# Edits to a minibinder against Agrobacterium fabrum DNA protection during starvation protein

The target is the DNA protection during starvation protein of Agrobacterium fabrum.

Target sequence: MKTHKTKNDLPSNAKSTVIGILNESLASVIDLALVTKQAHWNLKGPQFIAVHELLDTFRTQLDNHGDTIAERVVQLGGTALGSLQAVSSTTKLKAYPTDIYKIHDHLDALIERYGEVANMIRKAIDDSDEAGDPTTADIFTAASRDLDKSLWFLEAHVQEKS

Starting binder sequence: SKEEEAREVLAELKGYMQQIAENGMEEELKEKVAEKMQELWELGVEEIISEAMNAMASLYKALDAKQ

Predicted structure:
Amino acid sequence: MKTHKTKNDLPSNAKSTVIGILNESLASVIDLALVTKQAHWNLKGPQFIAVHELLDTFRTQLDNHGDTIAERVVQLGGTALGSLQAVSSTTKLKAYPTDIYKIHDHLDALIERYGEVANMIRKAIDDSDEAGDPTTADIFTAASRDLDKSLWFLEAHVQEKS
Amino acid sequence: SKEEEAREVLAELKGYMQQIAENGMEEELKEKVAEKMQELWELGVEEIISEAMNAMASLYKALDAKQ
């Protein structure tokens, strides 16, 4: 991986490591943002208008965190990789179902994906700190708080076995 | 009736949500909200489930605005 010159004095190996973590996380965050809009468009029932608006709030939060993650890559001298092709080849999320129609099924699909990204971002906190970049760990901590809150609100709507 | 029962659960749920709005997202309150939502799903009164989901979304927005 090639990095650009910067006065940021983190060691080159730390920069290289966290740029990788940041770009992997960026891809999953962008995918989750698309997933959130996919669910928003396909949730049926005018009685769930506030849930539609909540998903747009989640999307805005994801966009903001994605922007912060991408900017950190650039600050460290890397190239942010957020194009459709880069996201498609990097994301860990399974394809969102296109054959579901009940709100409960959409909530289940959202919960699976929000959970995967929340867990990935939480791990990225520890990995970034271990690599020697506590600022990047703080960036992931902020994203982790919002993802855990979003996941909780989604899970509170759905009944699961114990 | 199920509708009367669901309205009582909804009132309890809204009470917990108000406590969250005033005191923050305490773990015990989060658990109470989840429990009441599950009770509403079990009762199956769609209108009241929709009201609960809309109230929860409004709570989220209110908490988010306080940041």
């Amino acid at each position: 991986m090639k990095t650009h010159k910067t006065k940021n004095d983190l060691p080159s190996n730390a920069k290289s490591t966290v740029i990788g973590i940041l770009n992997e996380s960026l891809a999953s965050v962008i995918d989750l943002a698309l997933v959130t809009k996919q669910a928003h468009w396909n949730l049926k029932g005018p009685q769930f208008i506030a849930v539609h608006e909540l998903l747009d709030t989640f999307r805005t939060q994801l966009d903001n965190h994605g922007d912060t993650i991408a900017e950190r890559v650039v600050q460290l001298g890397g190239t942010a990789l957020g194009s459709l092709q880069a996201v498609s080849s990097t994301t860990k999320l399974k394809a969102y179902p296109t054959d579901i129609y009940k709100i409960h099924d959409h909530l289940d699909a959202l919960i699976e994906r929000y959970g995967e990204v929340a867990n990935m971002i939480r791990k990225a906190i520890d990995d970034s700190d271990e690599a020697g970049d506590p600022t990047t760990a703080d960036i992931f901590t902020a994203a982790s708080r919002d993802l855990d809150k979003s996941l909780w609100f989604l899970e509170a709507h759905v009944q699961e076995k114990s | 009736s199920k509708e009367e029962e669901a309205r009582e659960v909804l009132a309890e749920l809204k009470g917990y949500m108000q406590q969250i709005a005033e005191n923050g997202m305490e773990e015990e309150l989060k658990e109470k909200v989840a429990e009441k939502m599950q009770e509403l799903w079990e009762l199956g009164v769609e209108e009241i489930i929709s009201e609960a989901m809309n109230a929860m979304a409004s709570l989220y927005k209110a908490l988010d605005a306080k940041q």

All structures here are predicted, and each outcome comes from comparing computed interfaces, not from measurement.

## Round 1: K30->T and M53->L

In the starting binder, the first reference, K30 on helix 2 lies against target W152, and M53 on helix 3 sits among target F48, V51, I103 and H157. If K30->T and M53->L are applied, predicted binding stays about flat, and the reference is unchanged.

Neither new side chain can be placed reliably, so contacts cannot explain the result.

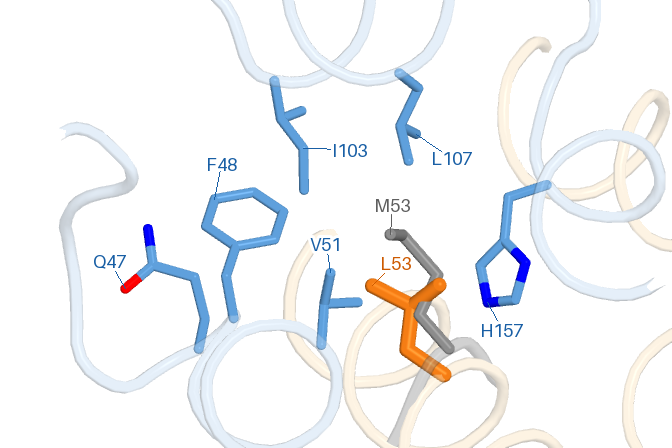
M53->L is shown with the old side chain in gray, the new one in orange, and target residues including F48, V51 and H157 in blue. Throughout, dashed lines are the polar contacts of just the one model drawn; the discussion ignores those that don't recur across predictions.

## Round 2: K30->Q, W41->L and A57->L

On helix 2, K30 touches target W152, while W41 meets target H104 and H157 and hydrogen-bonds to the latter's backbone. A57 on helix 3 faces target A50 and L54. With K30->Q, W41->L and A57->L, the predicted grip is far tighter than before, and this variant becomes the reference.

Q30 stays on target W152, L41 shifts to target V158 and Q159, and L57 adds target E53. Binder M37 loses target A156, and binder N54 loses its bond to the target A50 backbone. Leucine may fill space that alanine leaves empty and fit the target's tail better than tryptophan, but no edit is tested alone.

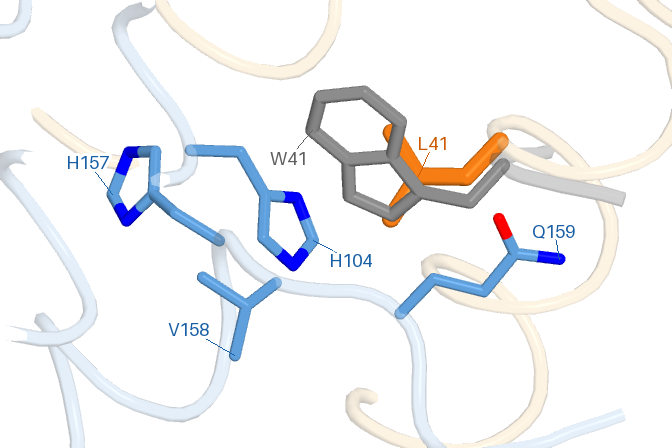
W41->L is shown with target H104, H157, V158 and Q159.

## Round 3: Q38->R, I49->L and M53->S

Q38 on helix 2 rests against target Q159 and E160. On helix 3, I49 has no lasting target contact, and M53 touches target F48, V51 and H157. For the variant with Q38->R, I49->L and M53->S, the modelled interface binds much the same, so the reference stays.

R38 keeps only target Q159, L49 finds no steady partner, and binder M37 regains target A156. S53 hydrogen-bonds to target H157, which may offset the lost methionine packing.

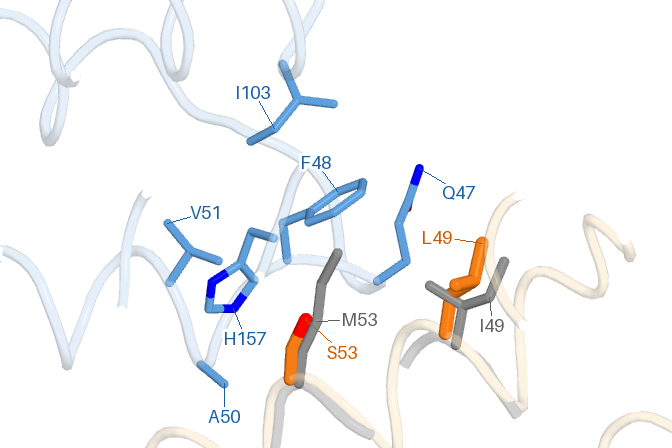
M53->S and I49->L appear with target residues including F48, V51 and H157.

## Round 4: A34->M and E42->D

Both positions lie on helix 2, where A34 makes no consistent contact and E42 leans on target Q159. Carrying A34->M and E42->D, the binder forms a predicted interaction far stronger than that of the reference, and both edits are carried forward.

M34 reaches target W152, E155 and A156, while D42 and the backbone of binder L41 hydrogen-bond to target Q159. Methionine probably spans a gap that alanine cannot, and the shorter acid may hold the target's tail closer. Their shares of the gain are unknown.

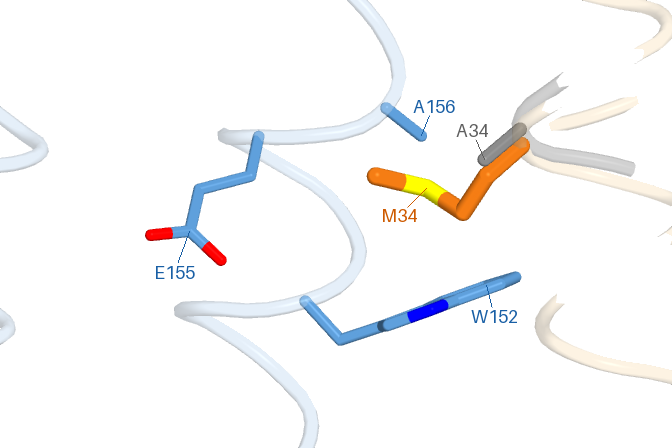
A34->M is shown with target W152, E155 and A156.

## Round 5: S50->D and N54->Q

On helix 3, S50 only grazes target Q47, and N54 only grazes target A50. If S50->D and N54->Q are applied, predicted binding probably goes down, and neither is kept.

D50 remains at the edge of target Q47, and Q54 settles against target A50. Binder D42 gains a salt bridge to target K161, and binder K61 packs against target E53. These added contacts do not explain a decline.

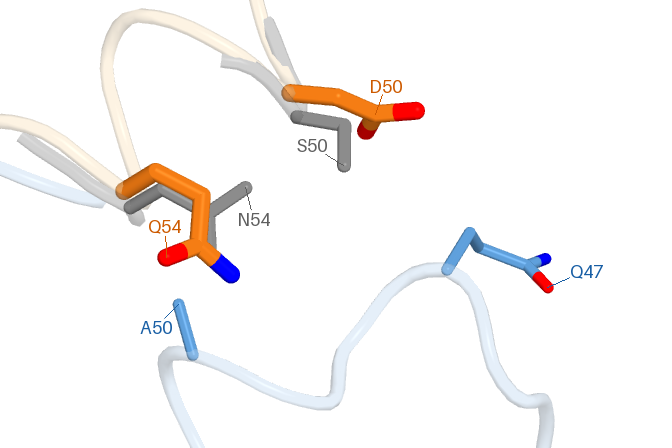
N54->Q and S50->D appear with target Q47 and A50.

## Round 6: Q38->R and Y60->Q

Q38 touches target Q159 and E160 and hydrogen-bonds to the latter's backbone. Y60 on helix 3 nestles among target L54, T57, F58, K149 and F153 and hydrogen-bonds to target Q61. With Q38->R and Y60->Q, the computed grip is far looser than before, and the reference stands.

R38 trades the backbone bond for a salt bridge to target E160, and Q60 retains only target L54, T57 and F153. Binder L59 gains target W152, while binder M25 loses target K149. Removing an aromatic ring from a largely hydrophobic pocket is the likely main cost, though arginine may contribute.

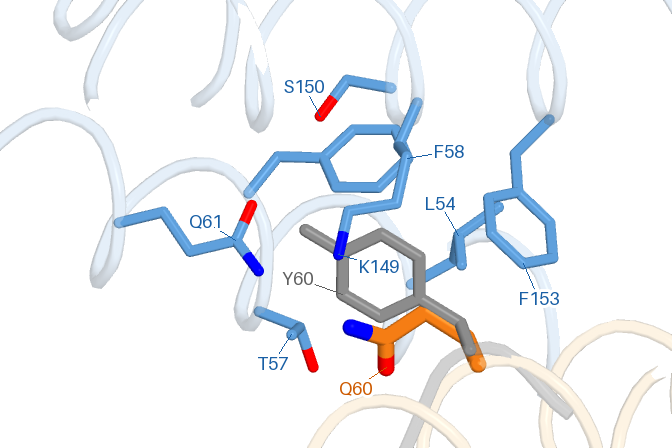
Y60->Q is shown with target residues including L54, F58, Q61 and F153.

## Round 7: Q38->R, S50->D and M53->S

Q38 holds target Q159 and E160, S50 brushes target Q47, and M53 lies against target F48 and H157. For the variant with Q38->R, S50->D and M53->S, the interface is predicted to bind about as before, and the edits are set aside.

D50 hydrogen-bonds to the target F48 backbone, and S53 touches that residue while bonding to target H157. However, R38 only skims the target's tail, and binder D42 loses its bond to target Q159. Gains on helix 3 may cancel losses on helix 2.

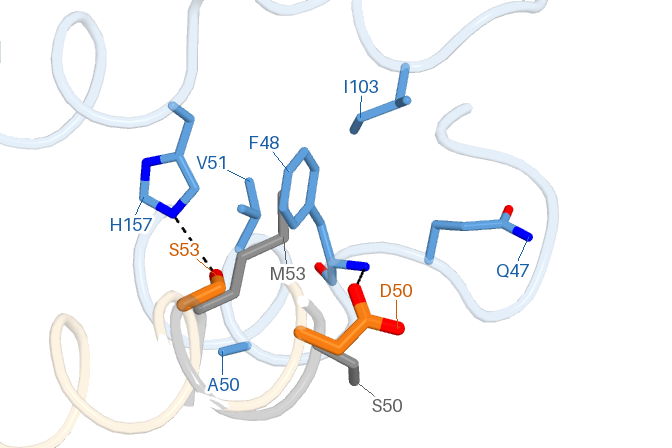
M53->S and S50->D appear with target residues including Q47, F48 and H157.

## Round 8: M34->A and Y60->H

M34 covers target W152, E155 and A156, and Y60 fills the pocket around target L54, F58 and F153. Carrying M34->A and Y60->H, the binder forms a modelled interaction weaker than that of the reference, which is retained.

A34 falls out of contact, and the binder L41 backbone loses its bond to target Q159. H60 stays in the pocket and hydrogen-bonds to target T57, but misses target Q61 and K149. Both replacements plausibly have too little reach.

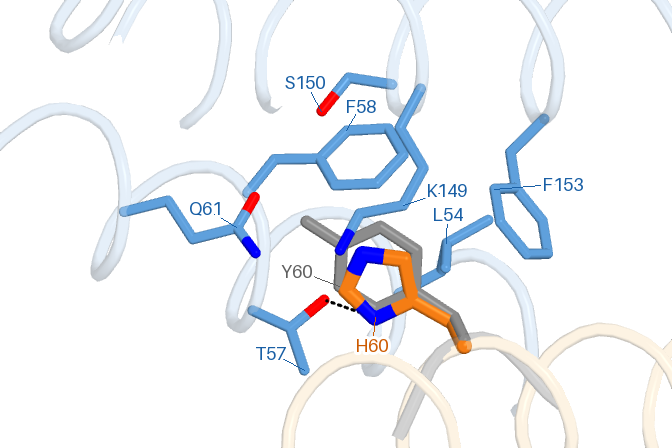
Y60->H is shown with target residues including L54, T57, F58 and F153.

## Round 9: Q38->R, D42->E and M53->S

Q38 bonds to the target E160 backbone, D42 bonds to target Q159, and M53 contacts target F48 and H157. If Q38->R, D42->E and M53->S are applied, binding is expected to stay roughly flat, leaving the reference in place.

R38 forms a salt bridge with target E160 and S53 bonds to target H157, but E42 hardly meets target Q159. Binder I49 gains target Q47 and F48, and binder Q67 bonds to target K149. The exchanges appear to balance.

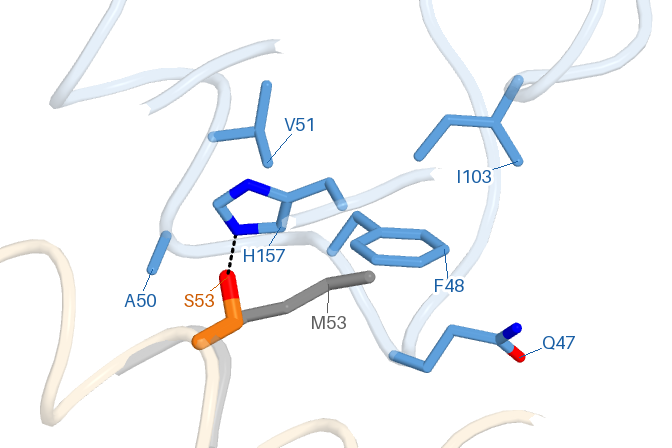
M53->S appears with target residues including F48, V51 and H157.

## Round 10: Q38->R and S50->N

Q38 lies along target Q159 and E160, while S50 makes only glancing contact with target Q47. With Q38->R and S50->N, the predicted grip is looser than before, and both edits are dropped.

N50 rests on target Q47, and R38 touches target E160 without a hydrogen bond or salt bridge. Binder D42 loses its bond to target Q159, and binder M25 loses target K149. Arginine may disturb the bonding along the tail, with little compensation from asparagine.

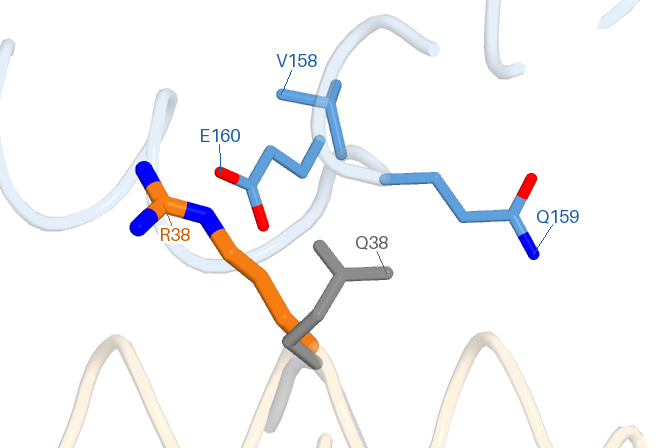
Q38->R is shown with target V158, Q159 and E160.

## Round 11: I49->L, S50->D and M53->S

I49 has no stable partner, S50 skims target Q47, and M53 touches target F48 and H157. For the variant with I49->L, S50->D and M53->S, the modelled interface binds better, making it the new reference.

L49 and S53 pack against target F48, D50 bonds to that residue's backbone, and S53 bonds to target H157, which binder L41 now touches too. Each edit has appeared earlier without a gain. They may work best together, or keeping Q38 may reveal a benefit that arginine masks in rounds 3, 7 and 9.

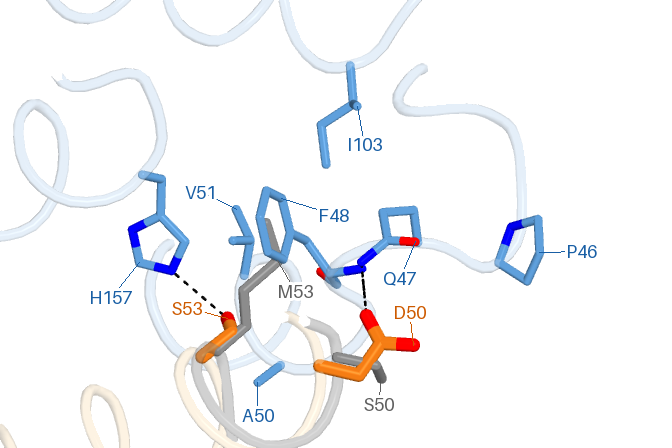
M53->S and S50->D appear with target residues including P46, Q47, F48 and H157.

## Round 12: M25->F, D50->A and Y60->F

M25, in a binder loop, touches target K149 and W152. D50 bonds to the target F48 backbone, and Y60 bonds to target Q61 from its pocket. Carrying M25->F, D50->A and Y60->F, the binder forms a predicted interaction weaker than that of the reference, so nothing is adopted.

F25 keeps the same partners, while binder A50 only grazes target P46 and Q47. F60 occupies the pocket but loses target K149 and the hydrogen bond. The missing polar groups probably outweigh new contacts from binder E46, L49 and S53 to target P46 and Q47.

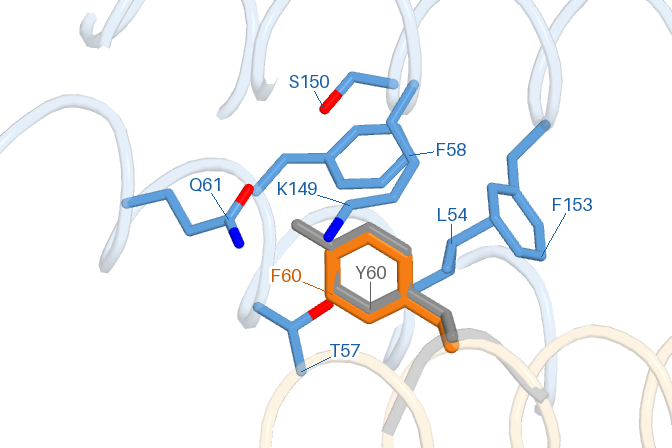
Y60->F is shown with target residues including F58, Q61, K149 and F153.

## Round 13: L41->N and M56->W

L41 lies along target H157, V158 and Q159, and M56 on helix 3 sits against target W152, F153 and H157. If L41->N and M56->W are applied, predicted binding goes down sharply, and the reference holds.

Neither new residue has a dependable modelled position. Tryptophan could crowd the interface and asparagine could sacrifice hydrophobic packing, but there are no contacts to confirm either idea.

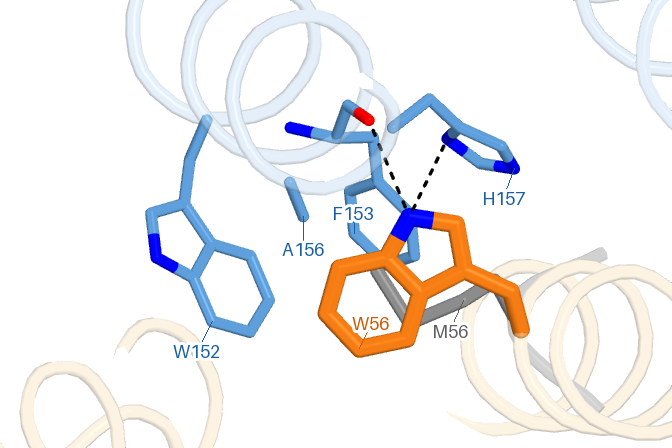
M56->W appears with target W152, F153, A156 and H157.

## Round 14: M56->F, K61->H and L63->M

On helix 3, M56 touches target W152, F153 and H157, K61 forms a salt bridge with target E53, and L63 touches target F153. With M56->F, K61->H and L63->M, the computed grip is looser than before, and the reference remains.

F56 adds target A156 and M63 keeps its partner, but H61 loses the salt bridge. Binder M37 moves from target A156 to F48, and binder M25 and Y60 both lose target K149. Mostly uncharged histidine likely replaces lysine poorly, and the rigid phenylalanine may displace its neighbors.

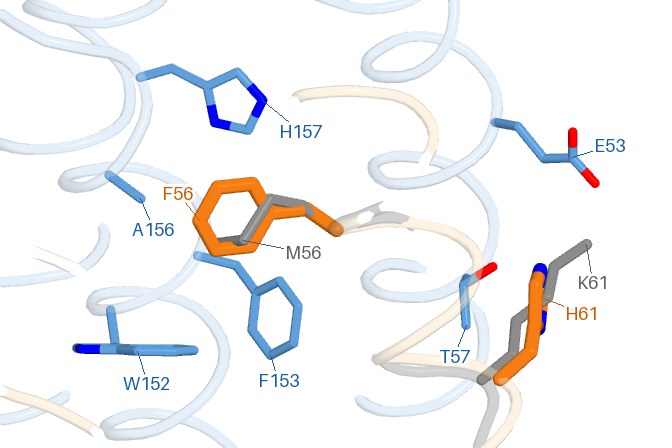
M56->F and K61->H are shown with target residues including E53, W152, F153 and H157.

## Round 15: I20->M and D64->N

I20 on helix 1 scarcely reaches target W152, and D64 on helix 3 hydrogen-bonds to target Q61. For the variant with I20->M and D64->N, the interface is predicted to bind better, and both edits join the reference.

M20 packs against target W152, N64 bonds to target K149 instead of Q61, and binder M25 gains target F153. Fuller coverage of the target's aromatic rings may explain the gain, though the new hydrogen bond could share in it.

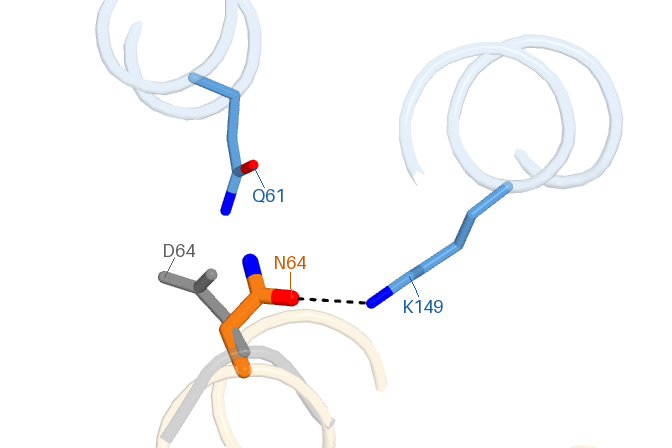
D64->N appears with target Q61 and K149.

## The resulting design

The round 15 variant is the best overall and is predicted to bind far better than the start. It carries I20->M, K30->Q, A34->M, W41->L, E42->D, I49->L, S50->D, M53->S, A57->L and D64->N.

Final binder sequence: SKEEEAREVLAELKGYMQQMAENGMEEELQEKVMEKMQELLDLGVEEILDEASNAMLSLYKALNAKQ

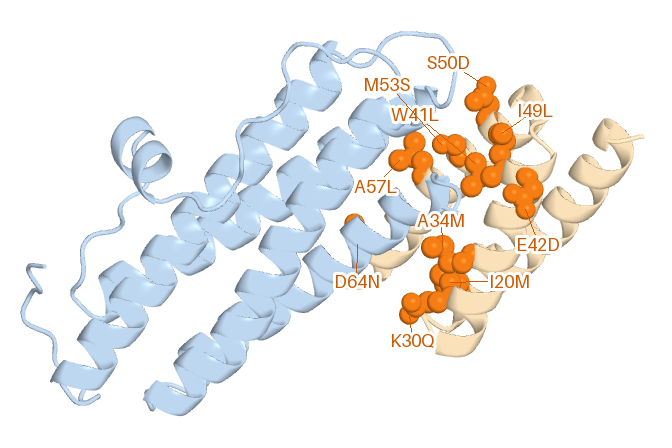
The whole final complex shows the target in pale blue and the binder in pale orange, with side chains that differ from the start as orange spheres.

## What this target wants from a binder

The predictions favor flexible hydrophobic side chains over target W152, F153 and A156, supplied by binder methionines 20, 25, 34, 37 and 56. Alongside them, they favor Y60 in the pocket of target L54, F58 and F153, L57 against target A50, E53 and L54, and a positive K61 opposite target E53.

At the edges, they favor leucines paired with hydrogen-bonding residues. Binder Q38, L41 and D42 hold the target's tail from H157 to E160, while binder L49, D50 and S53 engage target Q47, F48 and H157. Binder N64 bonds to target K149.

The predictions argue against replacing Y60, shrinking M34, putting an aromatic ring at binder position 56, or giving up L41 or the K61 charge, and no variant with R38 improves on its reference. Because every round combines edits, these preferences are better supported as sets than one position at a time.